Biochemist: What is the target, and where does the binder sit on it?

Structural biologist: It is a general stress protein from Bacteroidota, possibly one domain of it. The site is a helix and its neighboring loops, and the binder is a helical minibinder of 68 residues. Every structure and binding outcome here is computed, and none is measured.

Biochemist: Here is the target sequence: MNWKKLSTMEDLQSAIEESHQTPVGLFKHSTRCSISATAKDRLERNWSKIDGKISPYYLDLIAHRDISNAIQDTFGITHESPQFILLKNGKAVYHESHFGIQVSEIAEQI

And the starting binder: PTYEEFMEELIRLDKLMEEAETFEDKKRYINEQKRILREMARQGLISEEKANEYISLFDKHLEYIKNQ

Backbone model:
């Protein structure tokens, strides 16, 4: 599985633009939390089930609070850690947090 | 406790674990989270398979912390 990194605000804008061609997944992750580490591992282990159907982006919440704030402001989705947000056509069509982040549920949204 | 109350407690414990200064305190908080996951499975709020998966991944993260 190959994460695209959200390291700049330009990366976020590019991900939003890409969502007009391919569904985009934004995964907000804290490297310091067990729940977030669990969610990341489960996504990576199961991603082959939806590989090629969603473009996966990774946001390091410790390093990029500004990008996390921009996601909340842009889509009106209250911040959670960890959090997965699915974009289609520049809009958030699904989000889930914590233990609710599961590839099987994400697959149902495609 | 309801499913949502257990989830809130797991999240609260994760924050305490992150903030703890010693490995022994971090381990204590993770062990409490694991106990809650087992209790949720015992009450039928999550499957035993799901609880075991979460516990295994929490143990993996605990080993990561130990080796920092």
């Amino acid at each position: 599985m190959n994460w695209k990194k959200l390291s700049t605000m330009e990366d976020l804008q590019s991900a939003i633009e890409e969502s007009h061609q391919t569904p985009v997944g934004l995964f907000k992750h804290s490297t310091r939390c067990s729940i977030s580490a669990t969610a990341k591992d489960r996504l990576e282990r199961n991603w082959s089930k939806i590989d090629g159907k969603i473009s996966p982006y990774y946001l390091d919440l410790i390093a990029h609070r500004d990008i996390s704030n921009a996601i909340q402001d842009t889509f009106g989705i209250t911040h959670e850690s960890p959090q997965f947000i699915l974009l289609k056509n520049g809009k958030a069509v699904y989000h889930e947090s914590h233990f609710g982040i599961q590839v099987s549920e994400i697959a149902e949204q495609i | 406790p309801t499913y949502e109350e257990f989830m809130e407690e797991l999240i609260r414990l994760d924050k305490l674990m992150e903030e703890a200064e010693t490995f022994e305190d971090k381990k204590r908080y993770i062990n409490e989270q694991k106990r809650i996951l087992r209790e949720m499975a015992r009450q039928g709020l999550i499957s035993e398979e799901k609880a075991n998966e979460y516990i295994s991944l929490f143990d993996k993260h605990l080993e990561y912390i130990k080796n920092q």

How do they fit together?

Structural biologist: On binder helix 1, M7 and L10 rest against target F99, and I11 against target H98. Binder D14 touches target C33, S34 and I35 and hydrogen bonds to the backbone of the latter two. On helix 3, binder Y54, L57, F58 and H61 line the target helix, while E53 forms salt bridges with target R42 and R45, and K60 with target D41. We compare each design with the best so far, called the reference.

Biochemist: What does I30L/E53K do?

Structural biologist: Predicted affinity is lower, so the start remains the reference. Binder I30, on helix 2, only grazes target S34, whereas E53 pairs with target R42 and R45. The variant cannot be placed reliably. A lysine facing arginines plausibly causes repulsion, though the edits are not separated here.

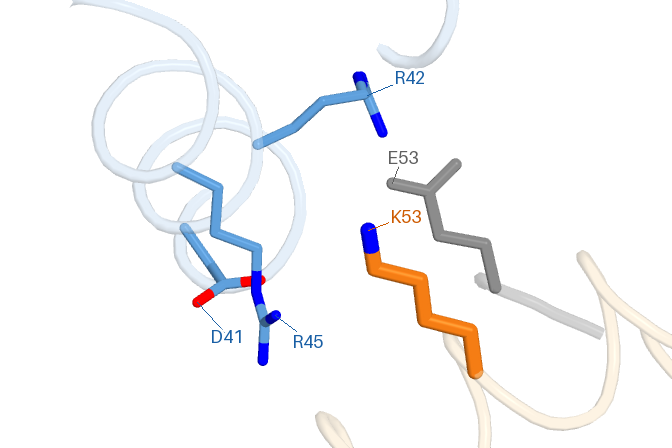
E53K near target D41, R42 and R45, with the old side chain gray, the new one orange and target residues blue. In every panel, a dashed line is a polar contact in that particular model; some don't hold up in repeat predictions, and the text doesn't count them.

Biochemist: And D14I, on helix 1?

Structural biologist: It is predicted to bind worse, with no dependable pose. Binder D14 meets the backbone of target S34 and I35 at the start of a helix, where exposed amide groups welcome a carboxylate. Isoleucine cannot accept hydrogen bonds, which probably explains the loss.

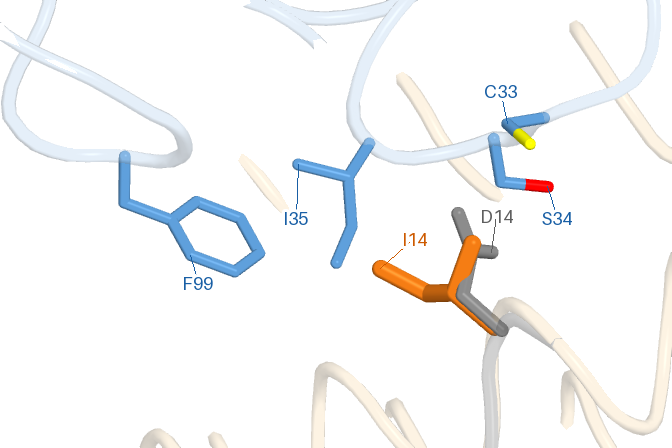
D14I laid onto the reference pose, beside target C33, S34, I35 and F99.

Biochemist: What about F58M?

Structural biologist: The predicted effect is negative. Binder F58 sits among target S34, I35, T38 and F99, and with methionine the binding arrangement becomes uncertain. Both side chains are hydrophobic, so the ring's broad, rigid shape may be what counts.

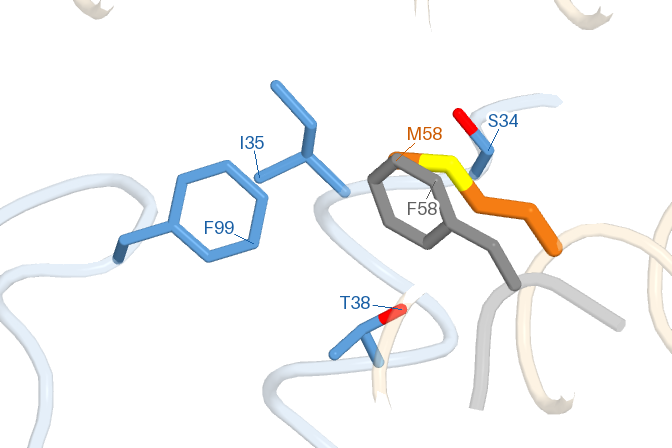
F58M with target S34, I35, T38 and F99.

Biochemist: How does M17R/L57Y fare?

Structural biologist: It is expected to reduce affinity. In the reference, binder M17 touches target S34, and L57 lies against target T38, D41 and R42. No convincing complex emerges for the variant. Either the added charge or the bulkier ring could be responsible.

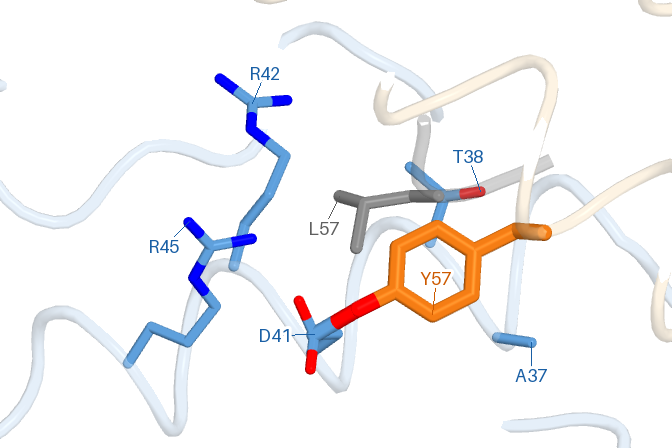
L57Y with target A37, T38, D41, R42 and R45.

Biochemist: And E53D/L57P, both on helix 3?

Structural biologist: Predicted affinity is about the same, and the reference stays. Binder D53 keeps the salt bridge to target R45 but merely touches R42, and P57 still meets target T38 and D41. Binder K60 loses its salt bridge and H61 its hydrogen bond, while Q33 and Y54 gain hydrogen bonds to target S34 and Q102, respectively. Proline usually strains a helix, but here gains may offset losses.

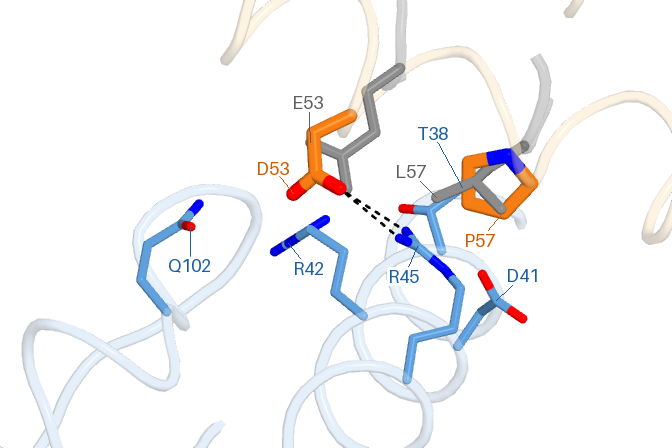
E53D/L57P with target T38, D41, R42, R45 and Q102.

Biochemist: What happens with D14H/K50H?

Structural biologist: The pair is computed to be unfavorable, and the binder has no trustworthy placement. Binder K50, on helix 3, hardly reaches target Q102, so I suspect the loss of the D14 carboxylate at the target backbone, although this design cannot settle that.

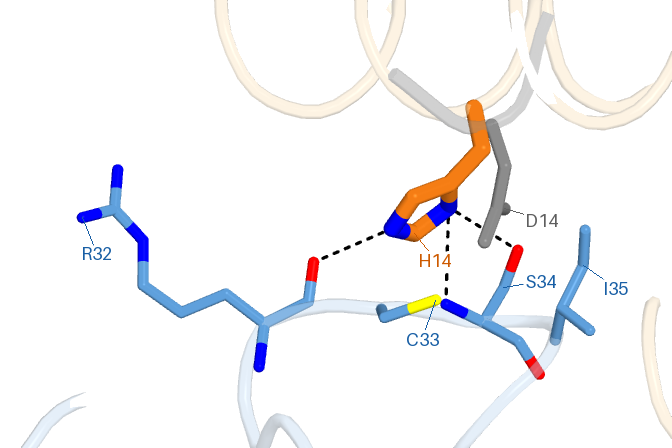
D14H with target R32, C33, S34 and I35.

Biochemist: What about the charge reversals K15D/K50E?

Structural biologist: The predicted effect is neutral, and neither is kept. Binder position 15 has no lasting target contact before or after, and E50 gives up the faint touch on target Q102. Binder L10 and M17 also slip off target F99 and S34, respectively, at no evident cost.

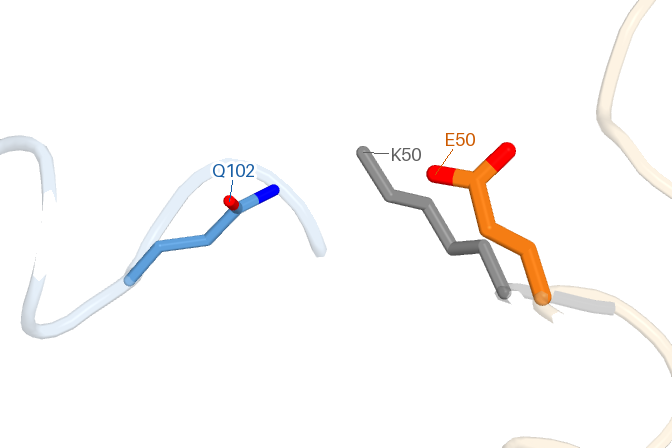
K50E with target Q102.

Biochemist: And I30V?

Structural biologist: Predicted binding is essentially unchanged, so the reference holds. Valine, like isoleucine, just brushes target S34, which suggests little depends on the missing carbon. Elsewhere, binder Y54 gains contact with target T38, while binder L57 leaves target R42 and K50 drifts toward it.

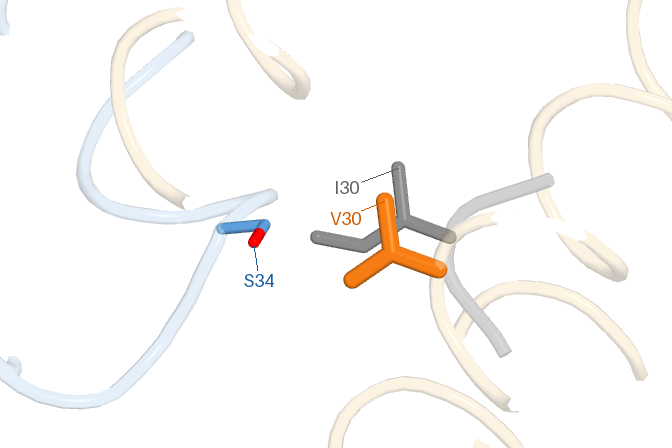
I30V with target S34.

Biochemist: What comes of E18N/L57R?

Structural biologist: This design is predicted to bind worse. Binder E18 normally leans on target R32, and L57 on the target helix, but the new contacts are too uncertain to read. An arginine at 57 might be repelled by target R42 and R45, though E18N could contribute too.

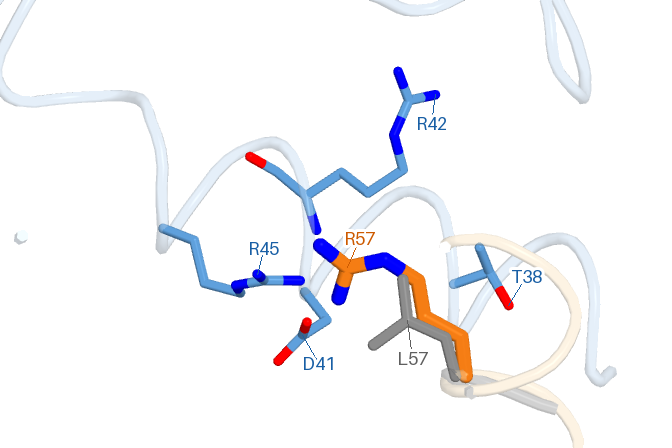
L57R laid onto the reference pose, beside target T38, D41, R42 and R45.

Biochemist: And L57G/H61Q?

Structural biologist: Predicted affinity is lower, without a well-defined complex. Binder H61 ordinarily nestles against target C33, S34 and A37 and hydrogen bonds to S34. Glutamine lacks its ring, while glycine removes the leucine's packing surface and tends to loosen helices. Either could matter.

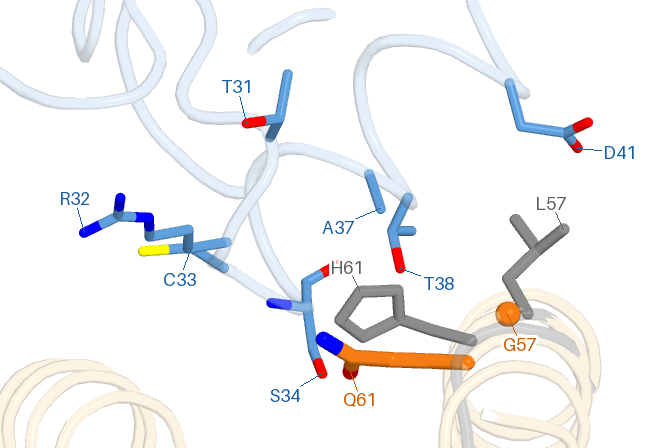
L57G/H61Q laid onto the reference pose, near target C33, S34, A37, T38 and D41.

Biochemist: How about D14T/H61P?

Structural biologist: The predicted effect is negative, and no reliable pose remains. Both original binder residues hydrogen bond to target S34. Threonine lacks the aspartate's charge and proline may distort helix 3, so the edits plausibly weaken the same patch from both sides.

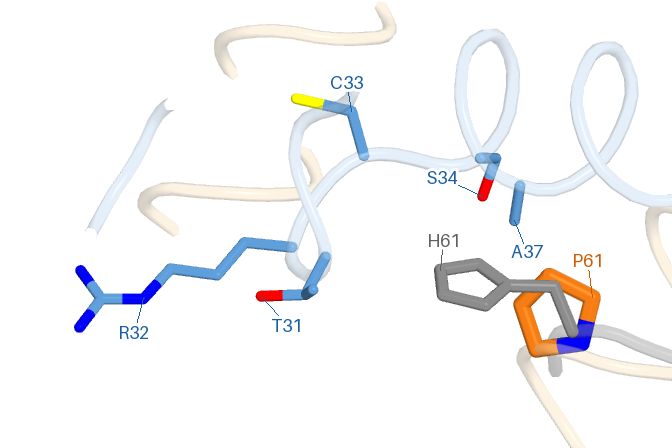
H61P laid onto the reference pose, near target R32, C33, S34 and A37.

Biochemist: What does M17I do?

Structural biologist: It is expected to enhance affinity, and this design becomes the reference. Binder M17 rests on target S34, whereas I17 only skims R32 and S34. Binder E18 gains contact with target C33 and I62, and Q33 hydrogen bonds to target S34. Some contacts go, including binder H61's hydrogen bond and L10's touch on target F99. The benefit may be indirect, with the branched side chain letting its neighbors settle differently.

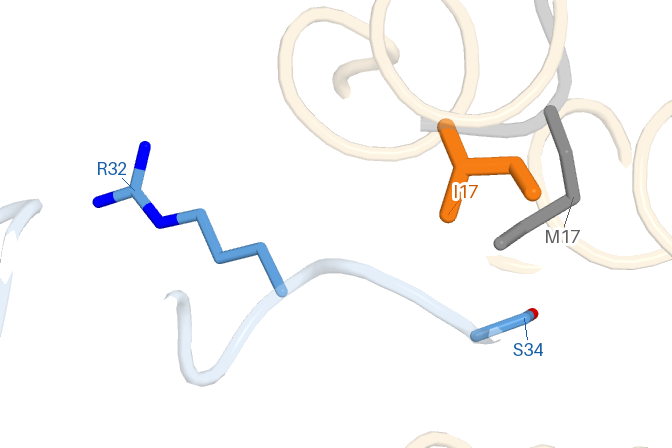
M17I with target R32 and S34.

Biochemist: From there, what about E19A/Y54L?

Structural biologist: It is computed to be unfavorable and is dropped. Binder position 19 has no steady partner on the target either way. Binder L54 touches target F99 as the tyrosine does, and L10 regains that ring. The contacts do not explain this result.

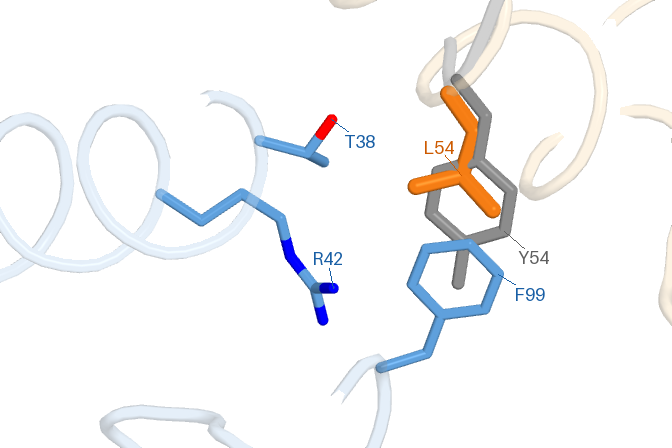
Y54L with target T38, R42 and F99.

Biochemist: And K26M/N52D?

Structural biologist: Predicted affinity is much higher, and both edits join the reference. On helix 2, binder K26 has no stable target contact, but M26 lies against target R32. Binder E18 trades its packing on that arginine for a backbone hydrogen bond, and loop residue A20 gains one too. Binder position 52 stays out of contact. Replacing a positive side chain with a nonpolar one may let the arginine settle in, though N52D could share the credit.

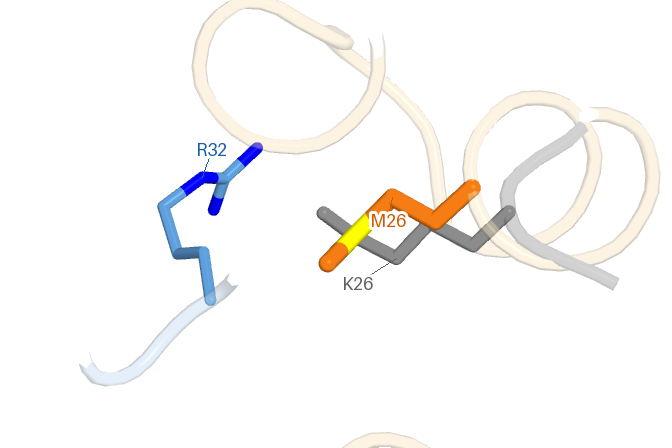
K26M with target R32.

Biochemist: What is the outcome for M7L/D14Y?

Structural biologist: It is predicted to bind far worse, with no credible placement. In the reference, binder M7 touches target F99 and D14 holds the backbone of target S34 and I35. A large, neutral tyrosine probably cannot fill the aspartate's role, but M7L is not tested alone.

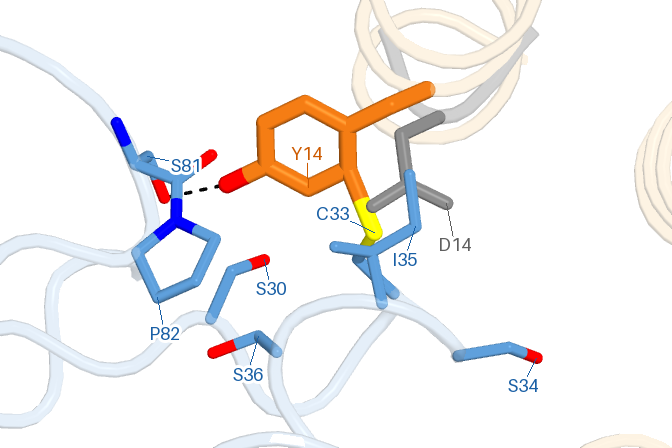
D14Y with target S30, C33, S34, I35, S36, S81 and P82.

Biochemist: And D14N by itself?

Structural biologist: The predicted effect is strongly negative. Binder N14 still touches target C33 and I35, but the hydrogen bonds to the S34 and I35 backbone disappear. New contacts from binder I17 to target R32 and from E18 to target S30 do not compensate. Since asparagine is nearly the size of aspartate, this points to the carboxylate itself.

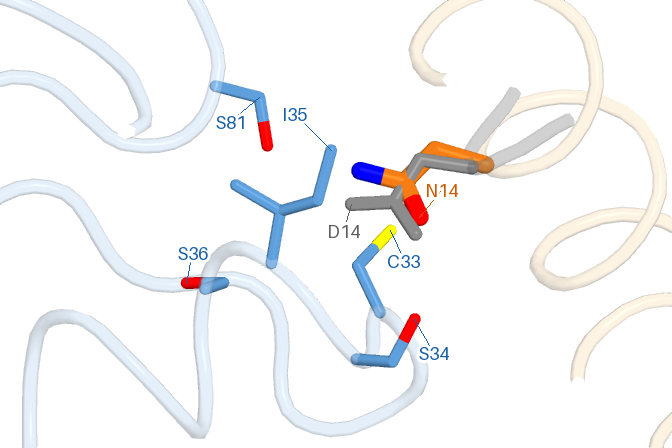
D14N with target C33, S34, I35, S36 and S81.

Biochemist: How does K50E/Y54L fare?

Structural biologist: It is predicted to bind better and becomes the reference. Beforehand, binder K50 sits near the like charge of target R42. E50 only grazes that arginine, and binder E53 regains its salt bridge to it. Binder L54 keeps target F99 but gives up T38, while L10 returns to F99 and E18 hydrogen bonds to target S30. Relief of repulsion is a plausible reason. Yet each edit appears earlier with another partner and brings no gain, so context seems to matter.

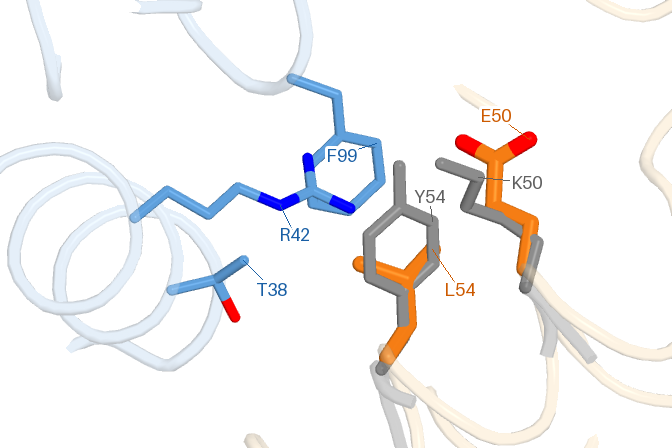
K50E/Y54L with target T38, R42 and F99.

Biochemist: What about D14N/Q33T?

Structural biologist: Predicted affinity is far lower, and the complex is no longer well defined. Binder D14 and Q33 both hydrogen bond to target S34 in the reference. Threonine may be too short to reach from helix 2, but D14N alone is already very costly, so the part played by Q33T is unclear.

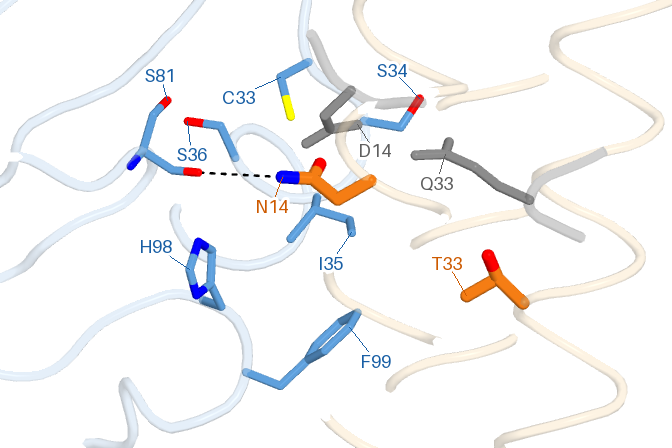
D14N/Q33T with target C33, S34, I35, H98 and F99.

Biochemist: And E53K alone?

Structural biologist: It is expected to reduce affinity, so the reference stands. The salt bridges to target R42 and R45 vanish, and binder K53 finds no lasting partner. Binder K60 now lies near the positive target R45, F58 loses target F99, and E18 loses its bond to target S30. This supports a preference for an acid facing those arginines.

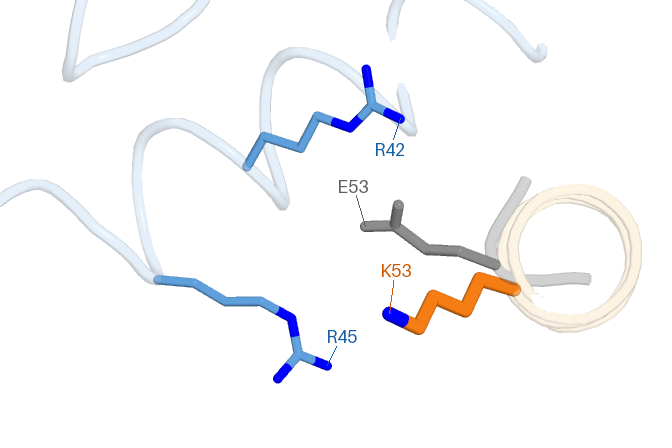
E53K with target R42 and R45.

Biochemist: Which design is best overall?

Structural biologist: The one carrying M17I/K26M/K50E/N52D/Y54L. Its predicted affinity is far higher than that of the start, and its interface is modelled with confidence. Its sequence is: PTYEEFMEELIRLDKLIEEAETFEDMKRYINEQKRILREMARQGLISEEEADELISLFDKHLEYIKNQ

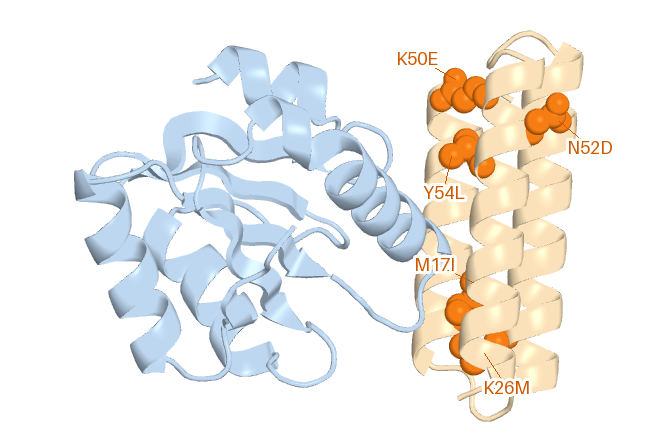
The final complex, with the target pale blue, the binder pale orange and side chains that differ from the start as orange spheres.

Biochemist: So what does this target want from a binder?

Structural biologist: Above all, the predictions favor aspartate at binder position 14, accepting hydrogen bonds from the backbone of target S34 and I35. They also favor an acid at 53, facing target R42 and R45, and phenylalanine at 58. Around target H98 and F99, the best design offers a hydrophobic surface made of binder M7, L10, I11, L37, L54 and F58.

Near target R32 and S34, they favor isoleucine at binder position 17 and methionine at 26, the latter seen only alongside D52. Binder E18, A20, Q33 and H61 supply hydrogen bonds there. Farther along, binder L57 and K60 meet target D41, and E50 with L54 is favored as a pair.

The predictions argue against replacing binder D14, even with asparagine, against methionine at 58, and against lysine at 53. Positive charge near the target's arginines generally looks best avoided. Tyrosine, arginine or glycine at 57, and glutamine or proline at 61, also warrant caution, though each appears only with another edit.